# Mutating a nanobody against a Campylobacterales cupin protein

The starting design was a nanobody modelled against an edge of a cupin domain-containing protein from Campylobacterales, with its framework and all three CDR loops taking part. All structures and binding outcomes described here were predicted by computation rather than measured.

Target sequence: MNIFENLNIPKVGENFEALYEKDGILIERIISSDTPDIKEYSQPYDEWLVLLKGEATLEINHEMILLEVGDTKLIKKDTPHKVISTKKGTIWLCIHLKNR

Starting nanobody: QVQLVESGGGLVQAGGSLRLSCTASGRTFSIVVGAWFRQAPGKEREFLATVNLRLEKTYYMDSVKGRFTISRDKGKNTVYLQMDSLKPEDTAVYYCTALLPRDPGNQYWGQGTQVTVSS

In silico complex, binder last:
């Protein structure tokens, strides 16, 4: 599996594809349109992400964060956040740390 | 180093309008994202609107959509917030913020400008 191949860029929002899920770890590839689904997320677990292609702007805990290629972010559990803008075809790798 | 200065706040009657300005200094116009937040007394800071200058896209929260307009001035490092149909619940300190390329973890904030809307 090549993470940069077989992309399905959605018309609106994001597409989520599970790459691995076992033992409380979920690894996803996320592909964004140019019109992100701006809704508030707040997970009861830590989430680590890296932006692999494109550009994104997040609103996290009432602050704005610009992510460019290679940028990483740890979003701690119970932290409200939104995806505000994305470049069409932005690729994220996201790791959800659901273990206890 | 980038510094942001807000201006244009003040006292206005309900139904009125104000135009806020946010000017970046430090000899840079490579701002990627400009945004406006506000904070009313006893409340958390609230995101209102943003413009991404690289992607040429704007976004507005529902509470201000249709009443507030974010814009920029080409040739100046200035982002504006036009506020129309103001309500007493819009009373707050308004902050501008900016994000720069290849400067992760750095979000630049102004010191804020007070907006007071009387009934």
């Amino acid at each position: 599996m090549n993470i940069f191949e077989n992309l399905n860029i959605p018309k609106v929002g994001e597409n989520f594809e599970a790459l691995y899920e076992k033992d409380g770890i979920l690894i996803e590839r996320i592909i964004s349109s140019d019109t992100p689904d701006i809704k508030e997320y707040s997970q009861p677990y830590d989430e680590w992400l890296v932006l692999l292609k494109g550009e994104a702007t997040l609103e996290i805990n009432h602050e704005m964060i610009l992510l460019e290629v290679g940028d990483t972010k740890l979003i701690k559990k119970d932290t409200p956040h939104k995806v505000i803008s994305t470049k069409k075809g932005t690729i994220w790798l996201c790791i959800h740390l659901k273990n206890r | 180093q980038v510094q942001l200065v807000e201006s244009g706040g003040g006292l206005v009657q309900a139904g009125g309008s104000l135009r806020l300005s946010c000017t970046a200094s430090g000899r840079t116009f490579s701002i990627v994202v400009g945004a406006w937040f506000r904070q009313a007394p006893g409340k958390e800071r609230e995101f209102l609107a943003t413009v991404n200058l690289r992607l040429e896209k704007t976004y507005y929260m529902d509470s201000v959509k249709g009443r507030f307009t974010i814009s920029r001035d080409k040739g100046k490092n200035t982002v504006y917030l036009q506020m129309d149909s103001l309500k007493p619940e819009d009373t707050a300190v308004y902050y501008c913020t900016a994000l720069l390329p290849r400067d992760p973890g750095n979000q630049y904030w102004g010191q804020g400008t007070q907006v007071t809307v009387s009934s």

Numbering is sequential along each chain, not by an antibody scheme. Residues belong to the binder unless assigned to the target.

Framework residues Phe37 and Phe47 met the target's Met64, while Glu44 and Arg45 engaged its His62. CDR1 placed Val32 against target Leu66. CDR2 reached the target's Asp34, Glu55, Glu68 and Ile84, and CDR3 ran along its stretch from Glu63 to Asp71. Each step mutated the baseline, the best design up to that point.

## 1. V32D and R54L

Val32 rested on target Leu66, and Arg54 formed salt bridges with target Glu55 and Glu68. With V32D and R54L, the design ranked far worse. No reliable binding mode emerged. Removing a positive charge and adding a negative one probably suited this acidic patch poorly.

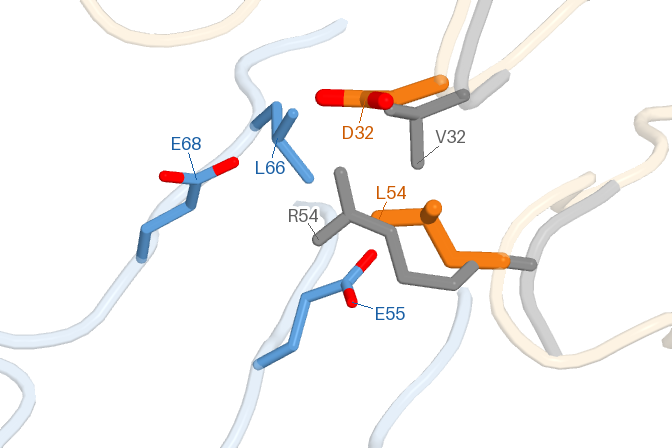
R54L and V32D near target Glu55, Leu66 and Glu68, with old side chains gray, new ones orange and target residues blue. Each close-up shows one of several predicted models, with close polar atoms joined by dashes; a bond that most other predictions lack is treated as absent in the text.

## 2. K57N, L99I and R102N

Lys57 hydrogen-bonded to the backbone of target Asp34, Leu99 covered the target's Met64 to Leu66, and Arg102 paired with its Glu68 and Asp71. Computed binding went down. Ile99 kept the same partners, but Asn57 only grazed the target and Asn102 disengaged. Losing contacts without replacing them was the likely cost.

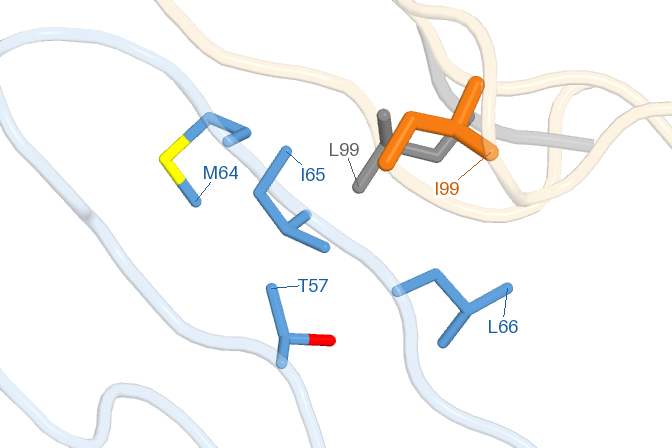
L99I beside target Met64, Ile65 and Leu66.

## 3. R54S, L55R and K57I

These mutations replaced three CDR2 residues: Arg54, paired with target Glu55 and Glu68; Leu55, against target Glu55 and Lys87; and Lys57, bonded to target Asp34. They were predicted to be severely damaging. The complex could not be modelled confidently, suggesting that an arginine one position along could not make up for the losses.

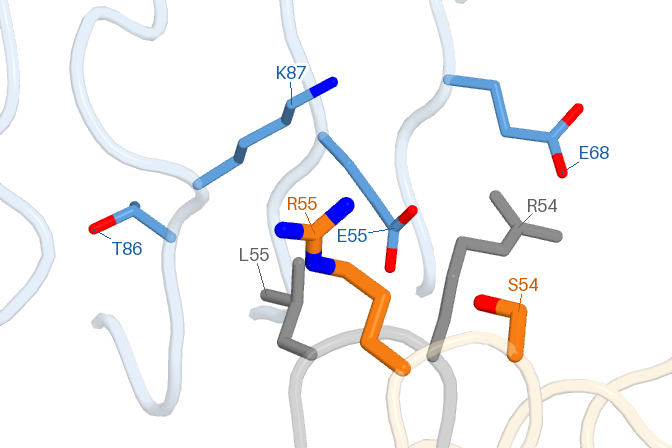
L55R and R54S near target Glu55, Glu68 and Lys87.

## 4. N52E and R102I

Asn52 hydrogen-bonded to target Glu55, and Arg102 bridged to target Glu68 and Asp71. Predicted affinity was much lower, and the binder's placement became uncertain. Glu52 may have been repelled by target Glu55, although its effect could not be separated from that of Ile102.

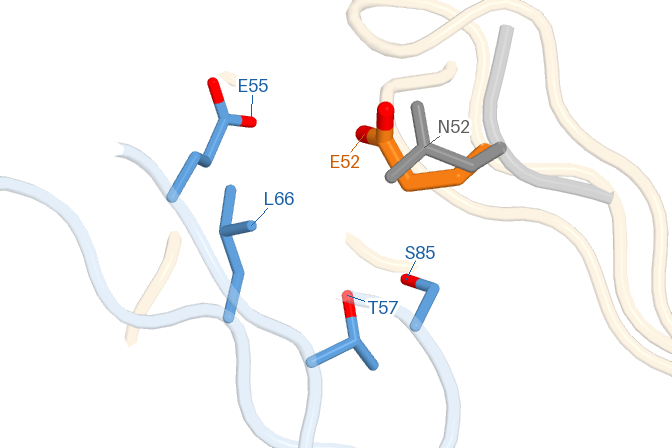
N52E near target Glu55, Thr57 and Ser85.

## 5. R102L, D103R and P104Y

In CDR3, Arg102 held its salt bridges to target Glu68 and Asp71, Asp103 had no lasting contact, and Pro104 brushed target Asp71. The calculation favored this variant, which became the baseline.

Leu102 lay against target Ile65 and Asp71, while Arg103 and Tyr104 made no consistent contact. Pro101 now met target Glu68 and Lys57 gained a salt bridge to target Asp34, though Leu99 lost target Ile65 and Gln107 lost target Glu63. Nonpolar contact from Leu102 and the removal of an acid near an acidic surface may both have helped.

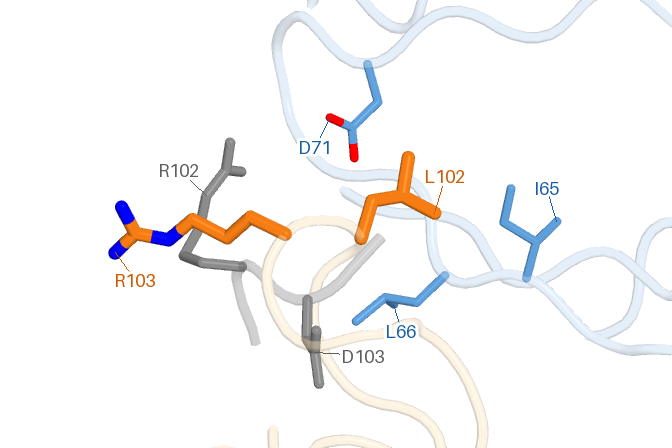
R102L and D103R near target Ile65, Leu66 and Asp71, with the old binder laid onto the new pose.

## 6. V32N, L55R and L100F

Val32 touched target Leu66, Leu100 only skimmed it, and Leu55 lay against target Glu55 and Lys87. Computed binding fell sharply. Arg55 gained a salt bridge to target Glu55 and a hydrogen bond to target Ser85, but Ala35 lost target Met64 and Arg45 lost its bond to target His62. The new polar contacts may have come at the expense of the overall fit.

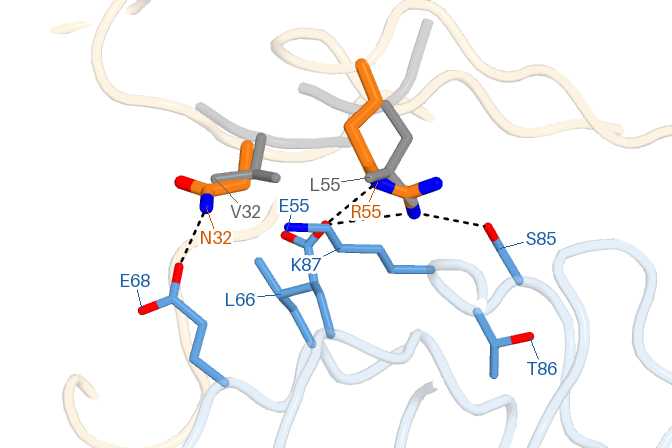
L55R and V32N near target Glu55, Leu66, Ser85 and Lys87.

## 7. L55K and Y59F

Leu55 contacted target Glu55 and Lys87. Tyr59 hydrogen-bonded to the backbone of target Asp34 and touched the target's Pro36, Ile38, Ile84 and Ser85. The pair of mutations was strongly disfavored by the calculation. Lys55 paired with target Glu55, but Phe59, lacking the hydroxyl, kept only the isoleucine contacts. The lost hydrogen bond and a positive charge beside target Lys87 were plausible causes.

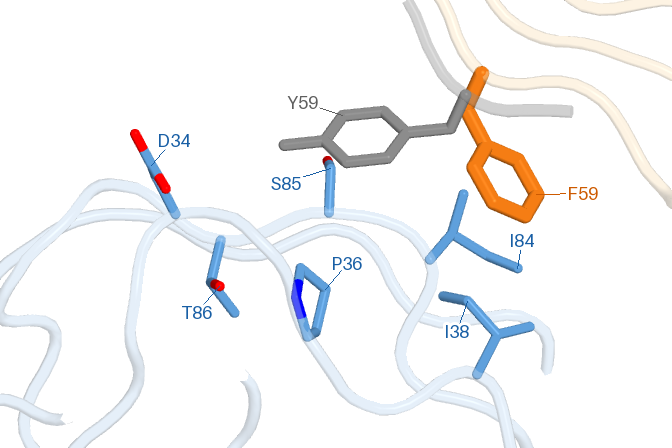
Y59F near target Asp34, Pro36, Ile38 and Ile84.

## 8. L55K, L99G and L100V

Three leucines were replaced: Leu55 beside target Glu55 and Lys87, Leu99 over target Met64 and Leu66, and Leu100 at the fringe of target Leu66. The variant ranked far below the baseline and had no dependable docked position. Glycine at 99 probably left a central hydrophobic patch uncovered.

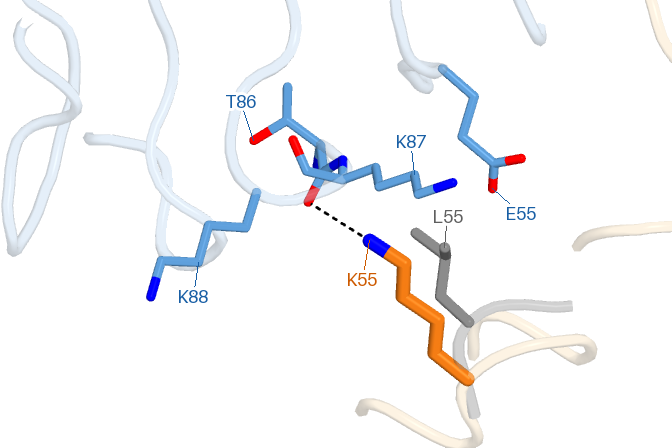
L55K near target Glu55, Thr86 and Lys87.

## 9. L102M, N106I and Q107K

Leu102 touched target Ile65 and Asp71, Asn106 lightly brushed the target's Met64 to Leu66, and Gln107 hydrogen-bonded to the backbone of target Met64. Predicted affinity was lower. Met102 added contacts with target Leu66 and Leu67, and Ile106 made none. Lys107 exchanged the backbone bond for a salt bridge to target Glu63, perhaps a poor trade, since exposed charges compete with water.

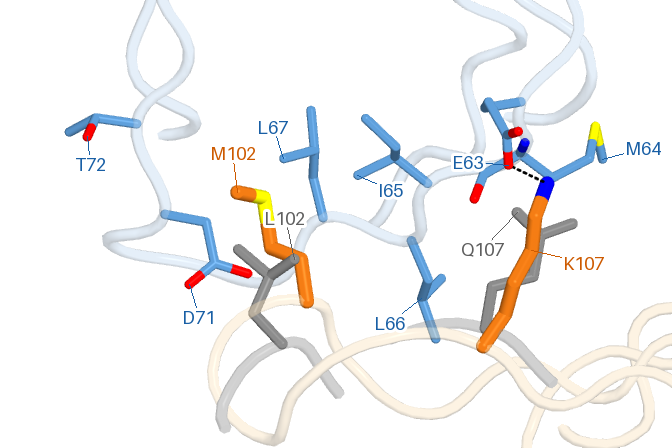
L102M and Q107K along target Glu63 to Leu67 and Asp71.

## 10. Y59F, L99Q and L100F

Tyr59 bonded to the backbone of target Asp34, Leu99 covered target Met64 and Leu66, and Leu100 barely reached the latter. These mutations were predicted to be highly damaging. Phe59 again lost the hydrogen bond, and Lys57 lost its salt bridge to target Asp34. Gln99 bonded to the backbone of target Met64, but probably shielded the hydrophobic patch less well. Phe100 stayed peripheral.

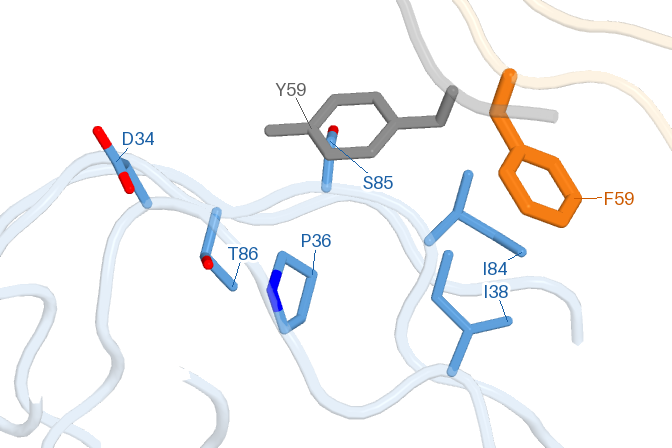
Y59F beside target Asp34, Ile38, Ile84 and Ser85.

## 11. L102R, N106S and Q107Y

Leu102 sat against target Ile65 and Asp71, Asn106 grazed the neighboring strand residues, and Gln107 bonded to the backbone of target Met64. Computed binding dropped steeply. Arg102 made only a backbone hydrogen bond to target Glu68, Ser106 was detached, and Tyr107 bonded to target Glu63 instead. Losing both the leucine contact and the glutamine's backbone bond may have loosened CDR3.

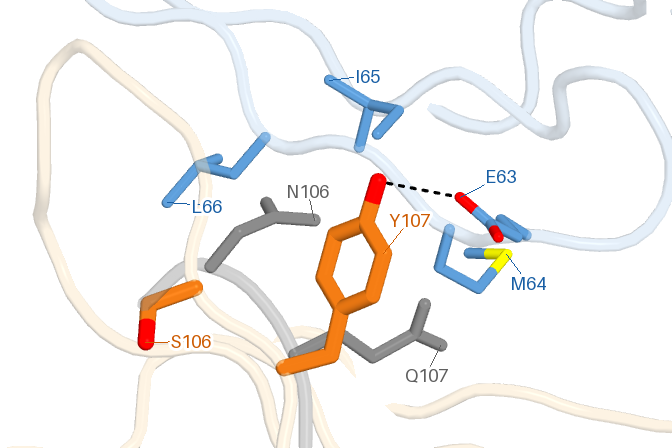
Q107Y and N106S along target Glu63 to Leu66.

## 12. R54K, L102W and N106H

Arg54 bridged target Glu55 and Glu68, Leu102 met target Ile65 and Asp71, and Asn106 had only glancing contacts. The ranking was far worse, with no trustworthy model of the complex. Lysine kept the charge but lacked arginine's broad hydrogen-bonding group, and tryptophan may have been too bulky.

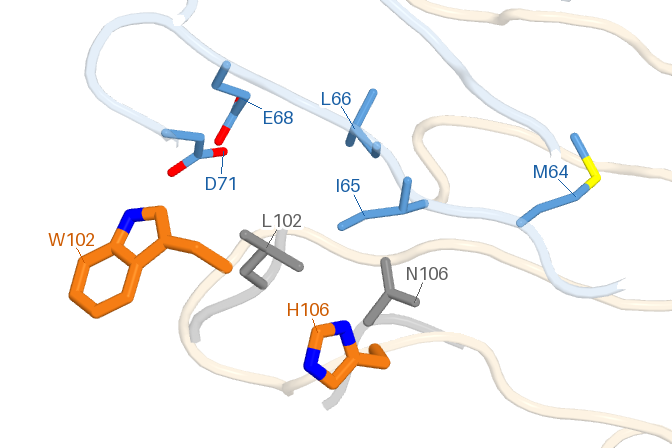
L102W and N106H near target Ile65, Glu68 and Asp71, with the variant laid onto the earlier design's pose.

## 13. A35I, R54K and Q107D

Ala35 and Gln107 both contacted target Met64, while Arg54 paired with target Glu55 and Glu68. The calculation strongly disfavored this combination and found no convincing pose. Lys54 was again a suspect, but Ile35 could have crowded target Met64, and Asp107 brought an acid near target Glu63.

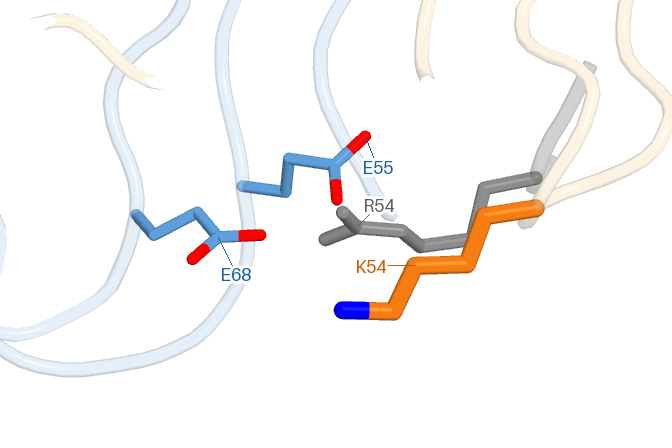
R54K near target Glu55 and Glu68.

## 14. N52D, L55I and N106L

Asn52 hydrogen-bonded to target Glu55, Leu55 touched target Glu55 and Lys87, and Asn106 skimmed the target's Met64 to Leu66. Predicted affinity declined. Asp52 turned to target Ser85, Ile55 lay against target Thr86 and Lys87, and Leu106 stayed clear. Arg54 gained bonds to target Ala56 and Thr57, while Tyr59 lost target Ile84. Repulsion from target Glu55 may have shifted the loop.

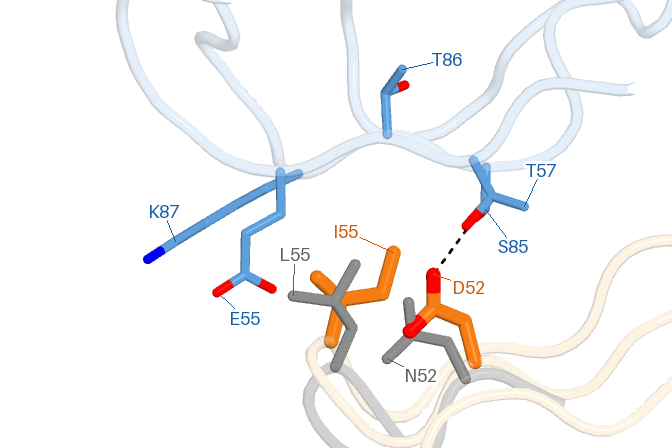
L55I and N52D near target Glu55, Ser85, Thr86 and Lys87.

## 15. S30V and G34Y

Neither Ser30 nor Gly34, both in CDR1, had a lasting contact with the target. The mutations were predicted to be advantageous and were carried forward. Val30 and Tyr34 did not engage the target either, so contacts did not explain the gain.

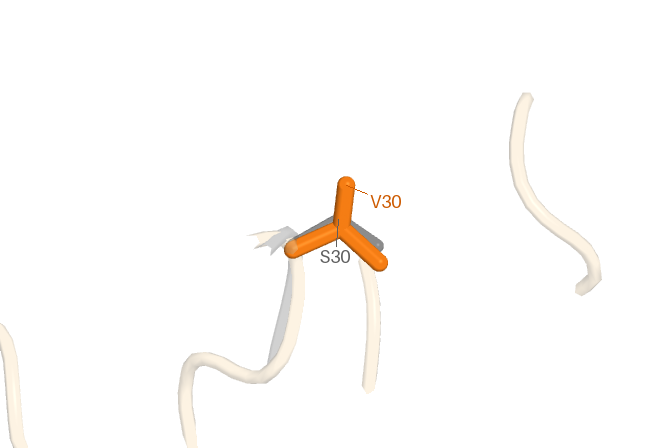
S30V, with no target residue close enough to be drawn.

## 16. F29S, E56G and N106G

Phe29 and Glu56 made no regular target contact, whereas Asn106 by now bonded to the backbone of target Met64 and touched target Ile65. Computed binding went up, and this design became the baseline. None of the new residues held a contact, leaving the cause unclear. Removing Glu56 may have eased repulsion from the acidic target.

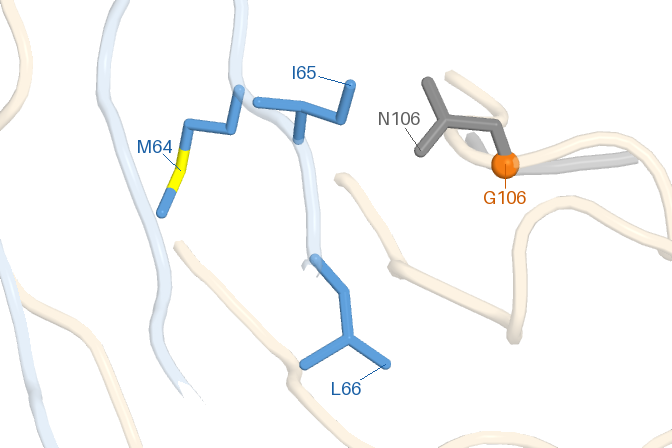
N106G near target Met64, Ile65 and Leu66.

## 17. V30Y, L102R and R103D

Val30 was away from the target, Leu102 touched target Ile65 and Asp71, and Arg103 had acquired a salt bridge to target Glu68. The variant ranked worse. Arg102 paired with target Asp71, but Tyr30 and Asp103 made no steady contribution, and Pro101 lost target Glu68. The starting residues at 102 and 103 apparently suited this surface less well.

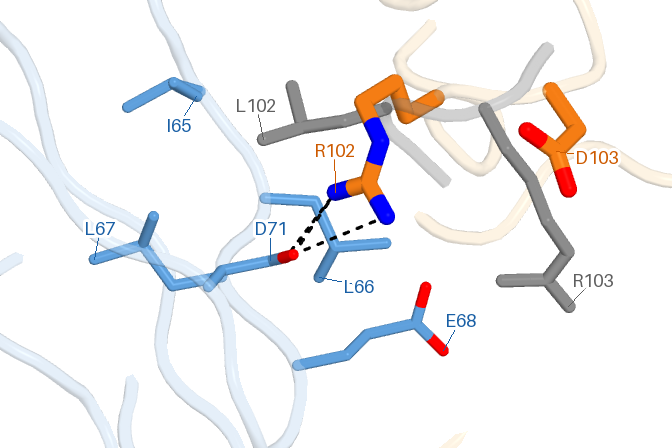
L102R and R103D near target Ile65, Glu68 and Asp71.

## 18. V32W, R54H and L55Y

Val32 met target Leu66, Arg54 bridged target Glu55 and Glu68, and Leu55 rested on target Lys87. Predicted affinity was far lower. Trp32 spread onto target Glu55 and Glu68, and Tyr55 reached target Thr86, but His54 offered only a hydrogen bond to target Glu55. The added aromatic surface probably could not replace the salt bridges.

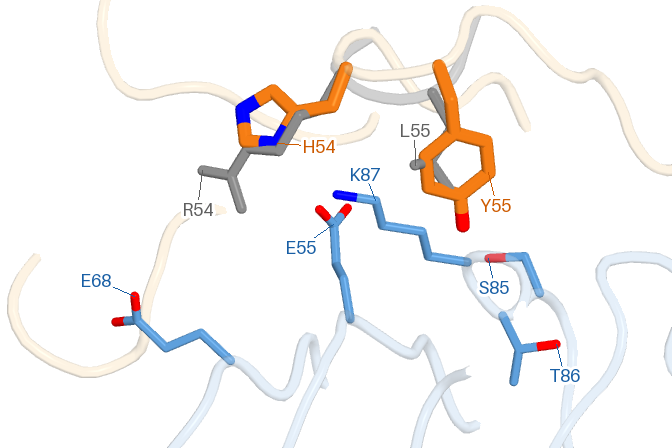
L55Y and R54H near target Glu55, Glu68, Thr86 and Lys87.

## 19. P101D and L102A

Pro101 lay against target Glu68, and Leu102 against target Ile65 and Asp71. The mutations were predicted to be damaging. Asp101 placed a negative charge beside target Glu68, which lost its salt bridge with Arg103, and Ala102 touched only that glutamate. Repulsion and reduced nonpolar contact probably both contributed.

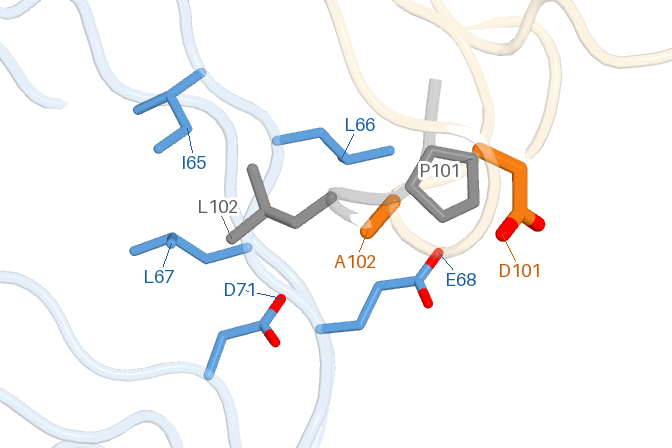
L102A and P101D near target Ile65, Glu68 and Asp71.

## The final design and what the target favors

The design from step 16 was the best overall. It carried F29S, S30V, G34Y, E56G, R102L, D103R, P104Y and N106G, ranked far better than the start, and had a confidently predicted interface.

Final nanobody: QVQLVESGGGLVQAGGSLRLSCTASGRTSVIVVYAWFRQAPGKEREFLATVNLRLGKTYYMDSVKGRFTISRDKGKNTVYLQMDSLKPEDTAVYYCTALLPLRYGGQYWGQGTQVTVSS

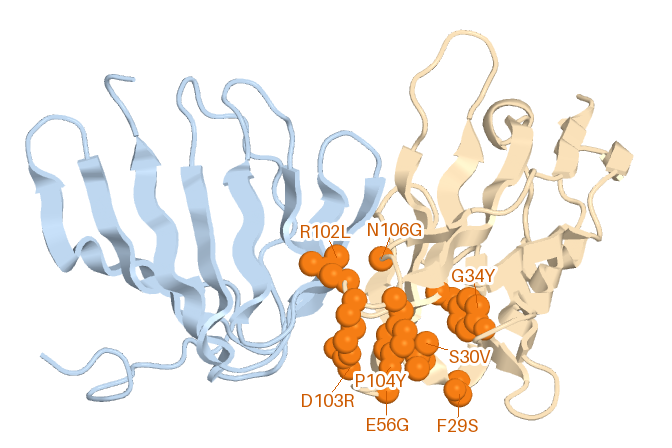
The whole final complex, with the target pale blue, the binder pale orange and side chains differing from the start as orange spheres.

Because mutations always came in groups, preferences at single positions remained inferences. The predictions favored a hydrophobic core, with Ala35, Phe37, Phe47 and Leu99 around target Met64, and Val32 and Leu99 on target Leu66. Near target Ile65, position 102 did best as leucine; hydrophobicity alone was not enough, since variants with isoleucine, methionine, tryptophan or alanine all ranked worse.

Around that core, the predictions favored well-placed polar groups: Asn52 and Arg54 at target Glu55, Arg54 and Arg103 at target Glu68, Lys57 and the Tyr59 hydroxyl at target Asp34, and Gln107 at the backbone of target Met64. Every variant that replaced Arg54, even with lysine, ranked far worse.

The calculation disfavored designs with acids at 32, 52, 101 or 107, a positive residue in place of Leu55 beside target Lys87, or a substitute for Leu99. Extra salt bridges did not guarantee higher predicted affinity, and some gains came from residues with no direct target contact.